Q: The target is a putative transcription regulator with an HTH domain, from Acidobacteriota, possibly one domain of it: MEKMAVKAINKAAYGRLLLRTLPCLIETEEENGRVVAFLEKLDTRGDLTAEEEKLAELLTLLVRQFEDTHYQLGEASPVEALRAFMEFRSLRQRDLIPVFGASSVVSDVLNGKRSISKTHARKLAEFFHASISHFI

The starting nanobody, numbered sequentially, is: EVQLVESGGGVVQPGGSLRLSCAASGSTFRILWMAWYRQAPGKQRELVALILTSGLILSADSVKGRFTISRVNAKDTVYLQMNSLRPEDTALYYCYMFQKRGSDYLKYWGQGTLVTVSS

Folding the sequences together gives this model.
């Protein structure tokens, strides 16, 4: 399937979008969060104008630059590995309660509010029959 | 909006090979993993193989040794090399992308590409 051709845009409409969003290089997590939230609103609507699509492309580039600068490429975090193992086994958070002890702990770990301890990493390795190195 | 474009499906004899590919287009960020799922008529959709950005690969037991998921260094493209195909591999194969966007997680599905294995 071919990519869509570049659409012509209305300068005044695009200018109004730029005034509302004031795109700049993203330097903080708070800024990044706000830009991501705006992009999510656009994605949820699904009926974007050509101007909104063009703006979304620009904001996506800015978010990608920020995230690439602030996250190391080529390595999955232990939480990201955990999510992949859960997806592969079709597990829900409740299925990890035997490892973590409580559903609130599972939720906190998966949302990045609590790190995976060495004790929990060993239990996860046993649970998934996998190398502990994925979880450290 | 992100769109996943699959290709490479078709009709093949048992024992044959196919290579599926999937490219993401549109707004994309940090990809956590890409995957292939499949759904045969009357069956539940099942995960076939998944590859993380780190290179970790997970594959279903039913396809280990026969199917290989891979990425090219150009990000946003994933392949599924399918060898030694069997009639039970007949299914609609879906590309899947799991993405982190800021603090949120996004899931994208392709439209699917049909693989038919018959003599």
């Amino acid at each position: 399937m071919e990519k869509m051709a570049v659409k012509a845009i209305n300068k005044a409409a695009y200018g109004r979008l730029l005034l509302r969003t004031l795109p700049c290089l993203i330097e903080t997590e708070e800024e990044n969060g706000r830009v991501v939230a705006f992009l999510e609103k656009l994605d949820t609507r699904g009926d974007l104008t050509a101007e909104e699509e063009k703006l979304a492309e620009l904001l996506t580039l800015l978010v990608r630059q920020f995230e690439d600068t602030h996250y190391q490429l080529g390595e999955a975090s232990p939480v990201e590995a955990l999510r992949a193992f859960m997806e592969f086994r079709s597990l829900r958070q409740r299925d990890l309660i035997p490892v973590f002890g409580a559903s609130s702990v599972v939720s906190d770990v998966l949302n990045g509010k609590r790190s995976i301890s060495k004790t929990h990493a060993r239990k996860l390795a046993e649970f998934f029959h996998a190398s502990i190195s994925h979880f450290i | 909006e992100v769109q996943l474009v699959e290709s490479g499906g078709g009709v093949v004899q048992p024992g044959g090979s196919l290579r599926l590919s999937c490219a993401a287009s549109g707004s994309t960020f940090r990809i956590l993993w890409m995957a292939w799922y499949r759904q045969a008529p009357g069956k539940q959709r099942e995960l076939v193989a998944l590859i993380l950005t780190s290179g970790l690969i997970l594959s279903a037991d039913s396809v280990k040794g026969r199917f290989t998921i891979s990425r090219v260094n150009a990000k946003d493209t994933v392949y599924l090399q399918m060898n030694s195909l069997r009639p039970e591999d007949t299914a609609l194969y879906y590309c899947y992308m799991f993405q982190k966007r800021g603090s949120d997680y996004l899931k994208y599905w392709g439209q699917g590409t049909l693989v038919t294995v018959s003599s």

A: All structures and binding effects here are computed, not measured.

Q: The first trial changes the binder's Ser54 to Asn in CDR2 and Phe98 to Asp in CDR3. What happens?

A: The pair is predicted to be neutral, so the starting design remains the incumbent, the best so far. Position 54 moves from target Glu75 to Ala76. Phe98 only grazes target Arg83, Asp98 finds no lasting partner, and binder Arg101 loses its salt bridge to target Asp43.

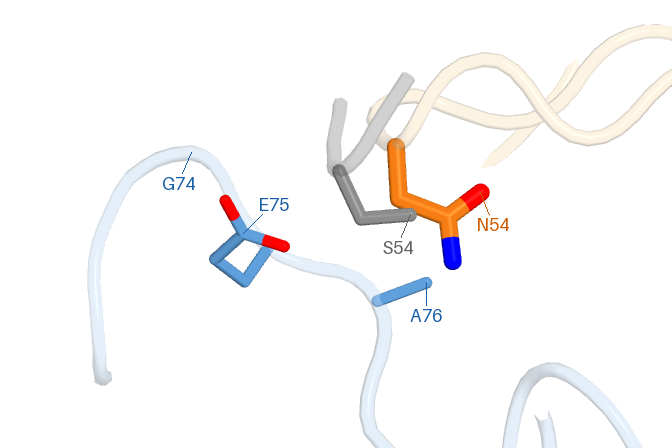
Ser54 to Asn beside target Glu75 and Ala76, with the old side chain gray, the new orange and target residues blue. Dashes in these pictures mark polar contacts in a single prediction; some don't hold up in repeat predictions, and the text doesn't count them.

Q: What about Leu32 to Val in CDR1, with Phe98 to Asp?

A: The variant scores level with the incumbent and is dropped. The smaller valine still rests against target Glu80, and Asp98 again goes unpaired.

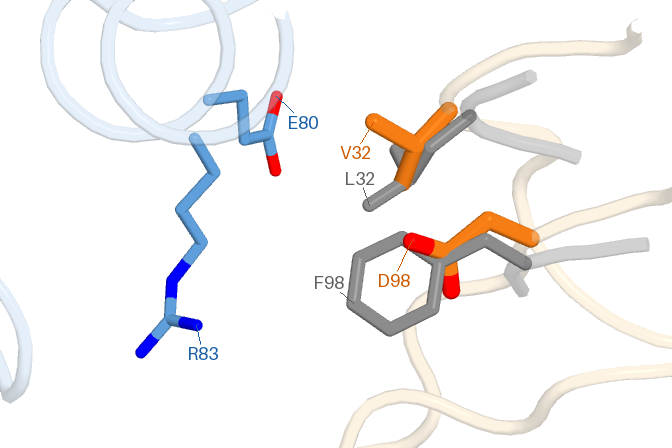
Leu32 to Val and Phe98 to Asp near target Glu80 and Arg83.

Q: And Ser54 to Asn with Asp104 to Asn in CDR3?

A: Predicted binding hardly changes, so neither is kept. Asn54 again meets target Ala76, and previously idle position 104 hydrogen-bonds to target Glu40, to no evident benefit.

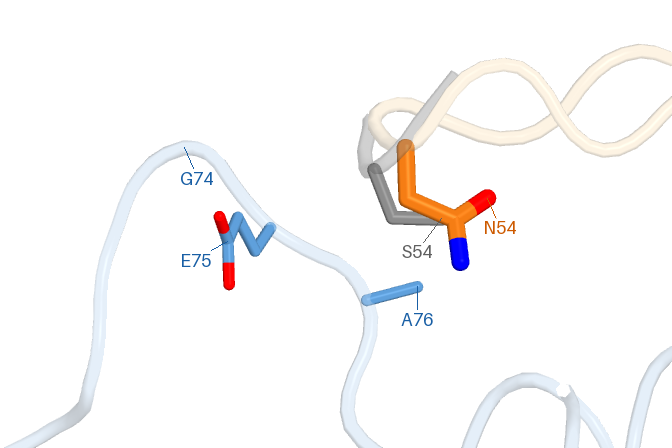
Ser54 to Asn beside target Gly74, Glu75 and Ala76.

Q: How do Leu32 to Val, Trp33 to Phe in CDR1 and Thr53 to Lys in CDR2 fare?

A: The modelled interface improves, making this the incumbent. Thr53 merely brushes target Gly74, whereas Lys53 lies against Ala76 and forms a salt bridge with Glu80, which Val32 still touches. Phe33 keeps the tryptophan's contacts with target Ala84 and Glu87 but gives up Arg83, and binder Tyr96 gains a hydrogen bond to Glu87. A positive charge plausibly suits this acidic patch, though no substitution is isolated.

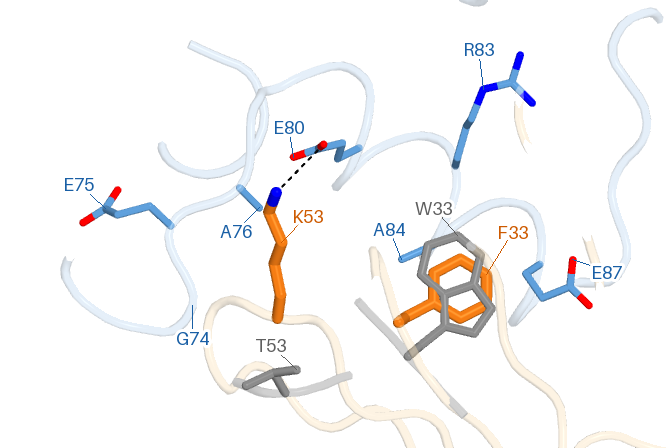
Trp33 to Phe and Thr53 to Lys near target Ala76, Glu80, Ala84 and Glu87.

Q: What of Val32 to Phe with Tyr105 to Leu in CDR3?

A: The predicted loss is large, and both are discarded. Val32 sits against target Glu80 and Tyr105 against Arg83, but the variant cannot be placed reliably. A ring may crowd position 32, or Arg83 may need the tyrosine's flat face.

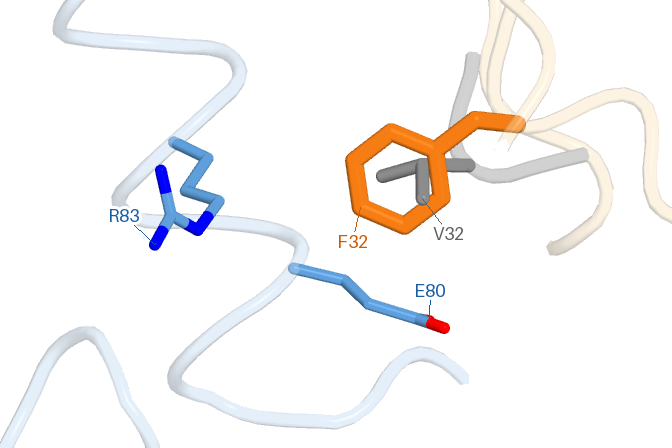
Val32 to Phe near target Glu80 and Arg83.

Q: Suppose Phe29 to Ser in CDR1 joins Phe33 to Trp and Tyr105 to Arg?

A: This scores far below the incumbent, with no dependable binding geometry. The substitutions remove a ring from target Val36, Leu39 and Val63, add bulk by Ala84, and put a positive charge beside Arg83. Repulsion there is one possible cause.

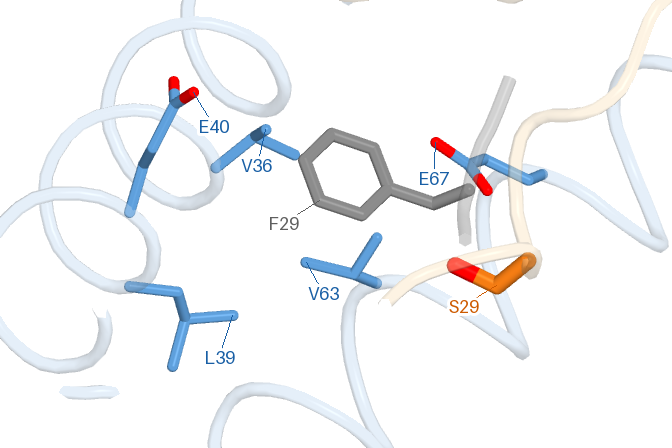
Phe29 to Ser near target Val36, Leu39 and Val63.

Q: And Phe29 to Ser with Ser54 to Asn?

A: The variant is predicted to bind more tightly and becomes the incumbent. Ser29 gives up the hydrophobic contacts, so that ring appears dispensable. Position 54 moves from target Gly74 to Glu75 and Ala76, while binder Arg30 gains a salt bridge to target Glu29 and leans on Tyr71. Freeing the loop may help, since Asn54 brings no gain in its earlier pairings.

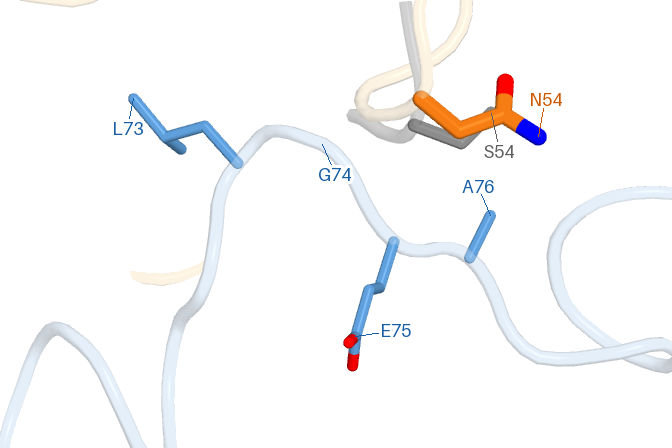
Ser54 to Asn beside target Gly74, Glu75 and Ala76.

Q: What follows from Phe33 to Leu with Leu58 to Tyr in CDR2?

A: The modelled interface deteriorates sharply, leaving no trustworthy arrangement, and the incumbent stands. Phe33 covers target Ala84 and Glu87, while Leu58 nestles against Phe85 and Phe88, where a larger, more polar tyrosine may not fit.

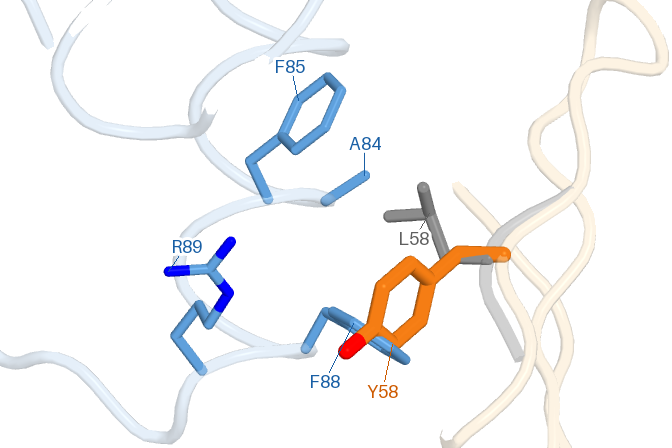
Leu58 to Tyr near target Phe85 and Phe88, overlaid on the incumbent's pose.

Q: How about Phe33 to His with Tyr96 to Lys in CDR3?

A: A large predicted loss rules them out. Lys96 replaces the tyrosine's hydrogen bond and packing at target Glu87 with a salt bridge, but His33 retains only Ala84. The binder shifts, and its Arg30 loses its partners. Charge pairing apparently cannot make up for the lost packing.

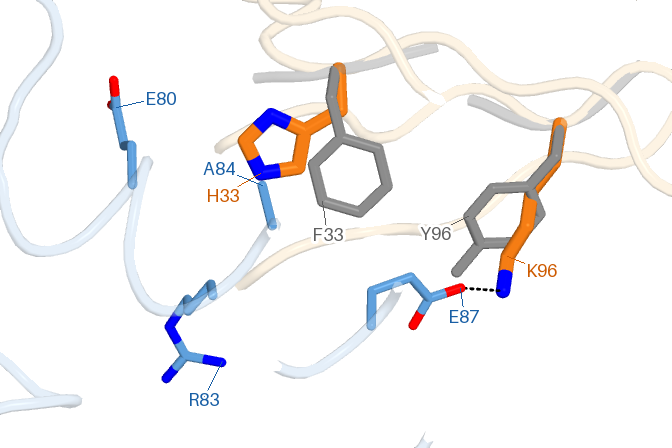
Phe33 to His and Tyr96 to Lys near target Ala84 and Glu87.

Q: What do Phe33 to Gly, Leu56 to Ile in CDR2 and Phe98 to Ala do?

A: Together they are predicted to be strongly deleterious and are rejected. No credible complex emerges. They strip rings from target Ala84, Glu87 and Arg83 and reshape the side chain touching Phe85 and His134, probably leaving gaps.

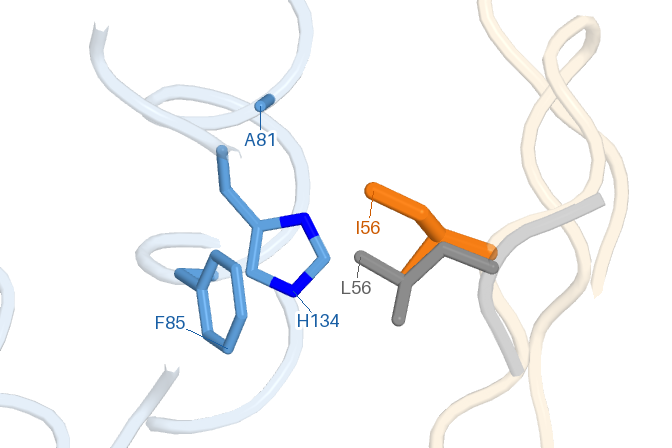
Leu56 to Ile near target Phe85 and His134, overlaid on the incumbent's pose.

Q: And Phe33 to Lys with Leu58 to Gln?

A: The incumbent stays, as this scores far below it and has no reliable placement. Both put polar groups where hydrophobic side chains cover target Ala84, Phe85 and Phe88, which likely costs more than nearby Glu87 could repay.

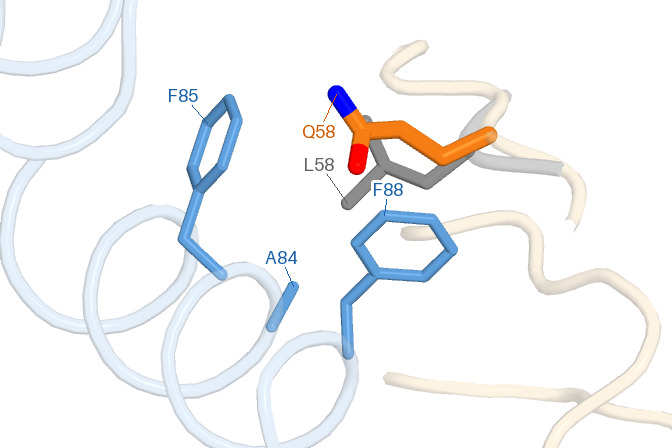
Leu58 to Gln near target Phe85 and Phe88, overlaid on the incumbent's pose.

Q: What about Arg30 to His in CDR1 with Phe33 to Leu?

A: The variant is predicted to bind more weakly and is set aside. His30 lacks the arginine's contacts with target Glu29 and Tyr71, and Leu33 touches Ala84 but not Glu87. The binder moves, and its Lys53 no longer packs against target Glu80.

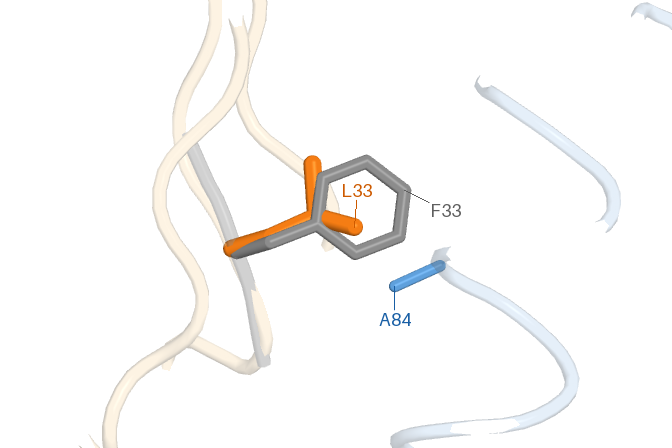
Phe33 to Leu beside target Ala84.

Q: How do Phe33 to Trp and Lys53 to Arg compare?

A: They bring a predicted loss and are not kept. Arg53 preserves the salt bridge to target Glu80 but not the lysine's packing along Glu75, Ala76 and Glu80. Trp33 reaches Arg83, yet binder Leu50 and Tyr96 stop packing against target Glu87, perhaps displaced by the larger ring.

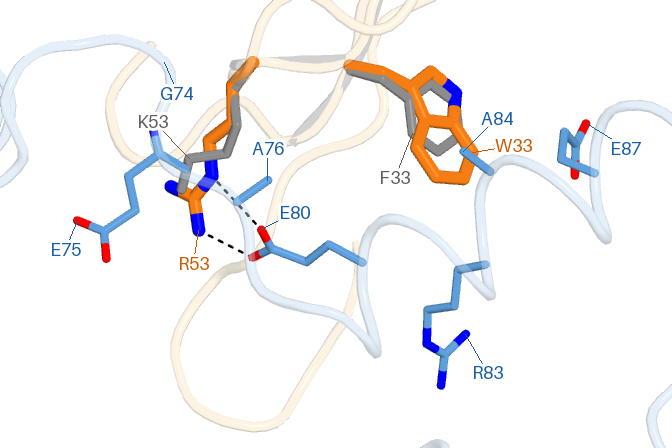
Lys53 to Arg and Phe33 to Trp near target Glu80, Arg83, Ala84 and Glu87.

Q: And Leu52 to Phe in CDR2 with Tyr96 to Trp?

A: The modelled interface deteriorates badly, so both go. Leu52 fits against target Ala76 and Ala81, and Tyr96 hydrogen-bonds to Glu87. Larger rings may overfill these sites, though the variant's placement is too uncertain to tell.

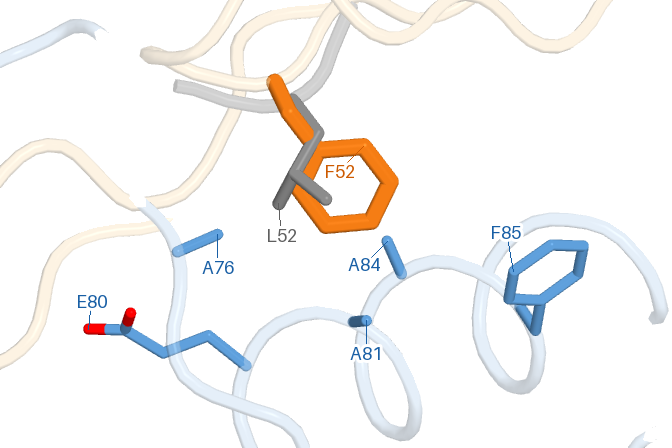
Leu52 to Phe near target Ala76 and Ala81, overlaid on the incumbent's pose.

Q: What happens with Arg30 to Thr and Phe98 to Asp?

A: A large predicted gain makes this the incumbent. Asp98 forms a salt bridge with target Arg83, where the phenylalanine only packs. Thr30 lets go of target Glu29 and Tyr71, and the binder repositions: its framework Ser7, Ser17 and Arg19 meet target Asp43, Glu53 and Leu48, respectively. Asp98 goes unpaired in the earlier neutral trials, so its value probably depends on this setting.

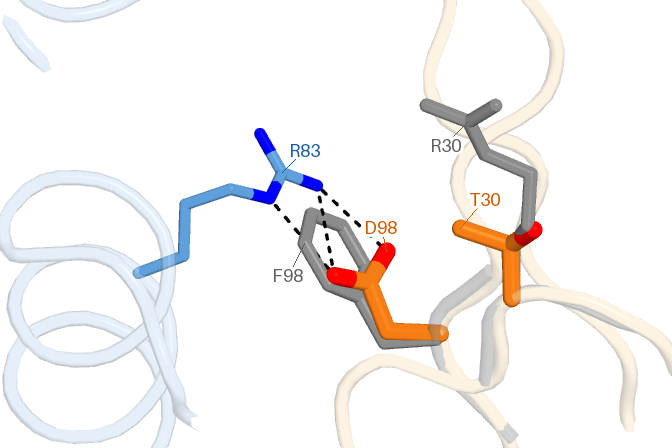
Arg30 to Thr and Phe98 to Asp, with target Arg83.

Q: What of Thr30 to Gly with Asp104 to Asn?

A: The pair is predicted to be deleterious and is dropped. Neither position holds the target before or after, although framework Gln81 loses touch with target Glu57. Glycine may loosen CDR1, but the contacts explain little.

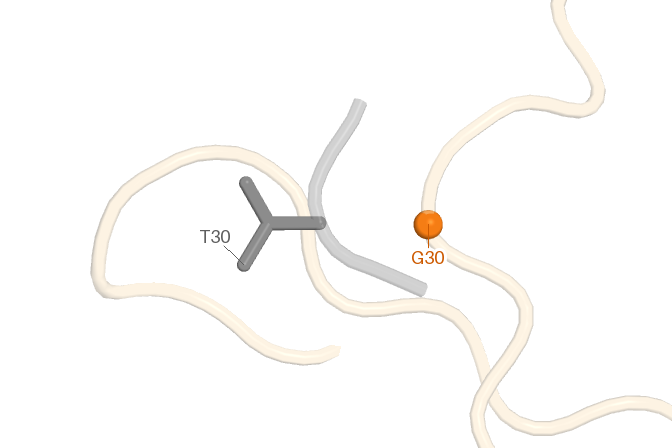
Thr30 to Gly, with no target residue close enough to draw.

Q: And Ser103 to Asp in CDR3 with Asp104 to Asn?

A: The predicted effect is neutral, leaving the incumbent in place. Old and new side chains alike lack stable target contacts, so moving the charge seems to matter little.

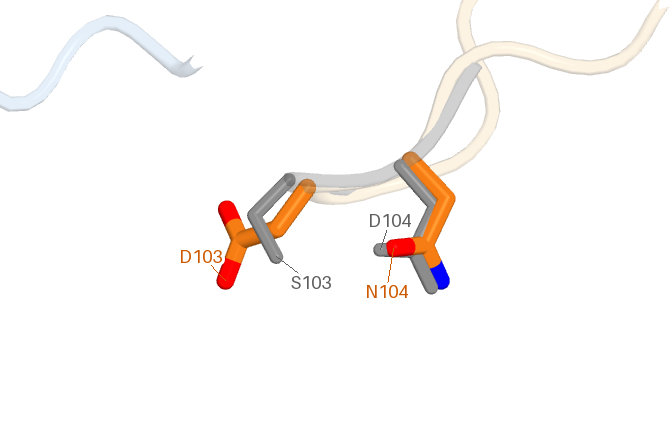
Ser103 to Asp and Asp104 to Asn, with no target residue close enough to draw.

Q: How about Leu52 to Lys with Leu58 to Phe?

A: This scores far below the incumbent and is rejected, with no convincing bound arrangement. Lysine brings charge to target Ala76 and Ala81, and phenylalanine adds bulk against Phe85 and Phe88. Either could spoil a close hydrophobic fit.

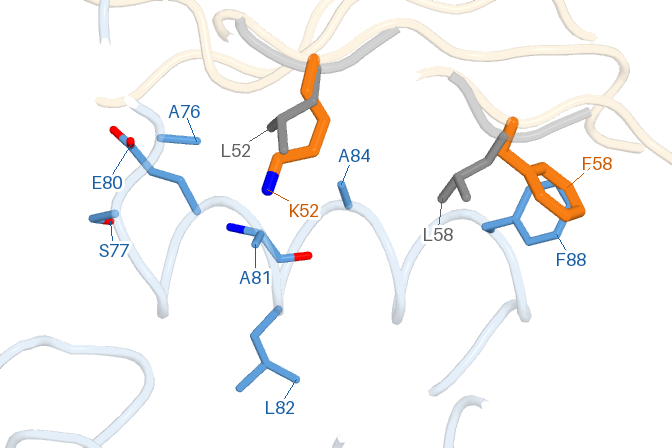
Leu52 to Lys and Leu58 to Phe near target Ala76, Ala81 and Phe88, overlaid on the incumbent's pose.

Q: Which design is best overall?

A: The incumbent carrying Ser29, Thr30, Val32, Phe33, Lys53, Asn54 and Asp98 scores far above the start, with a confidently modelled interface: EVQLVESGGGVVQPGGSLRLSCAASGSTSTIVFMAWYRQAPGKQRELVALILKNGLILSADSVKGRFTISRVNAKDTVYLQMNSLRPEDTALYYCYMDQKRGSDYLKYWGQGTLVTVSS

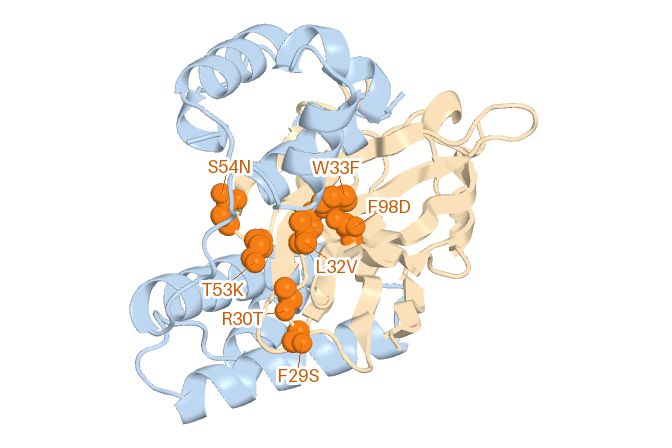
The final complex, with the target pale blue, the binder pale orange and side chains that differ from the start as orange spheres.

Q: What does this target want from a binder?

A: The predictions favor hydrophobic cover for the target helix bearing Ala81, Ala84, Phe85 and Phe88, supplied by binder Phe33 and leucines at 47, 50, 52, 56 and 58. Around it, they favor complementary partners: Lys53 for target Glu80, Asp98 and Tyr105 for Arg83, and Tyr37 and Tyr96 for Glu87. Small polar residues at binder positions 29 and 30 accompany a pose in which the framework also engages target Asp43, Glu53 and Glu67.

They disfavor replacing Phe33, putting bulky or polar residues at 52 and 58, and giving up the tyrosines at 96 and 105. Because substitutions come in groups, these preferences are inferences from combinations.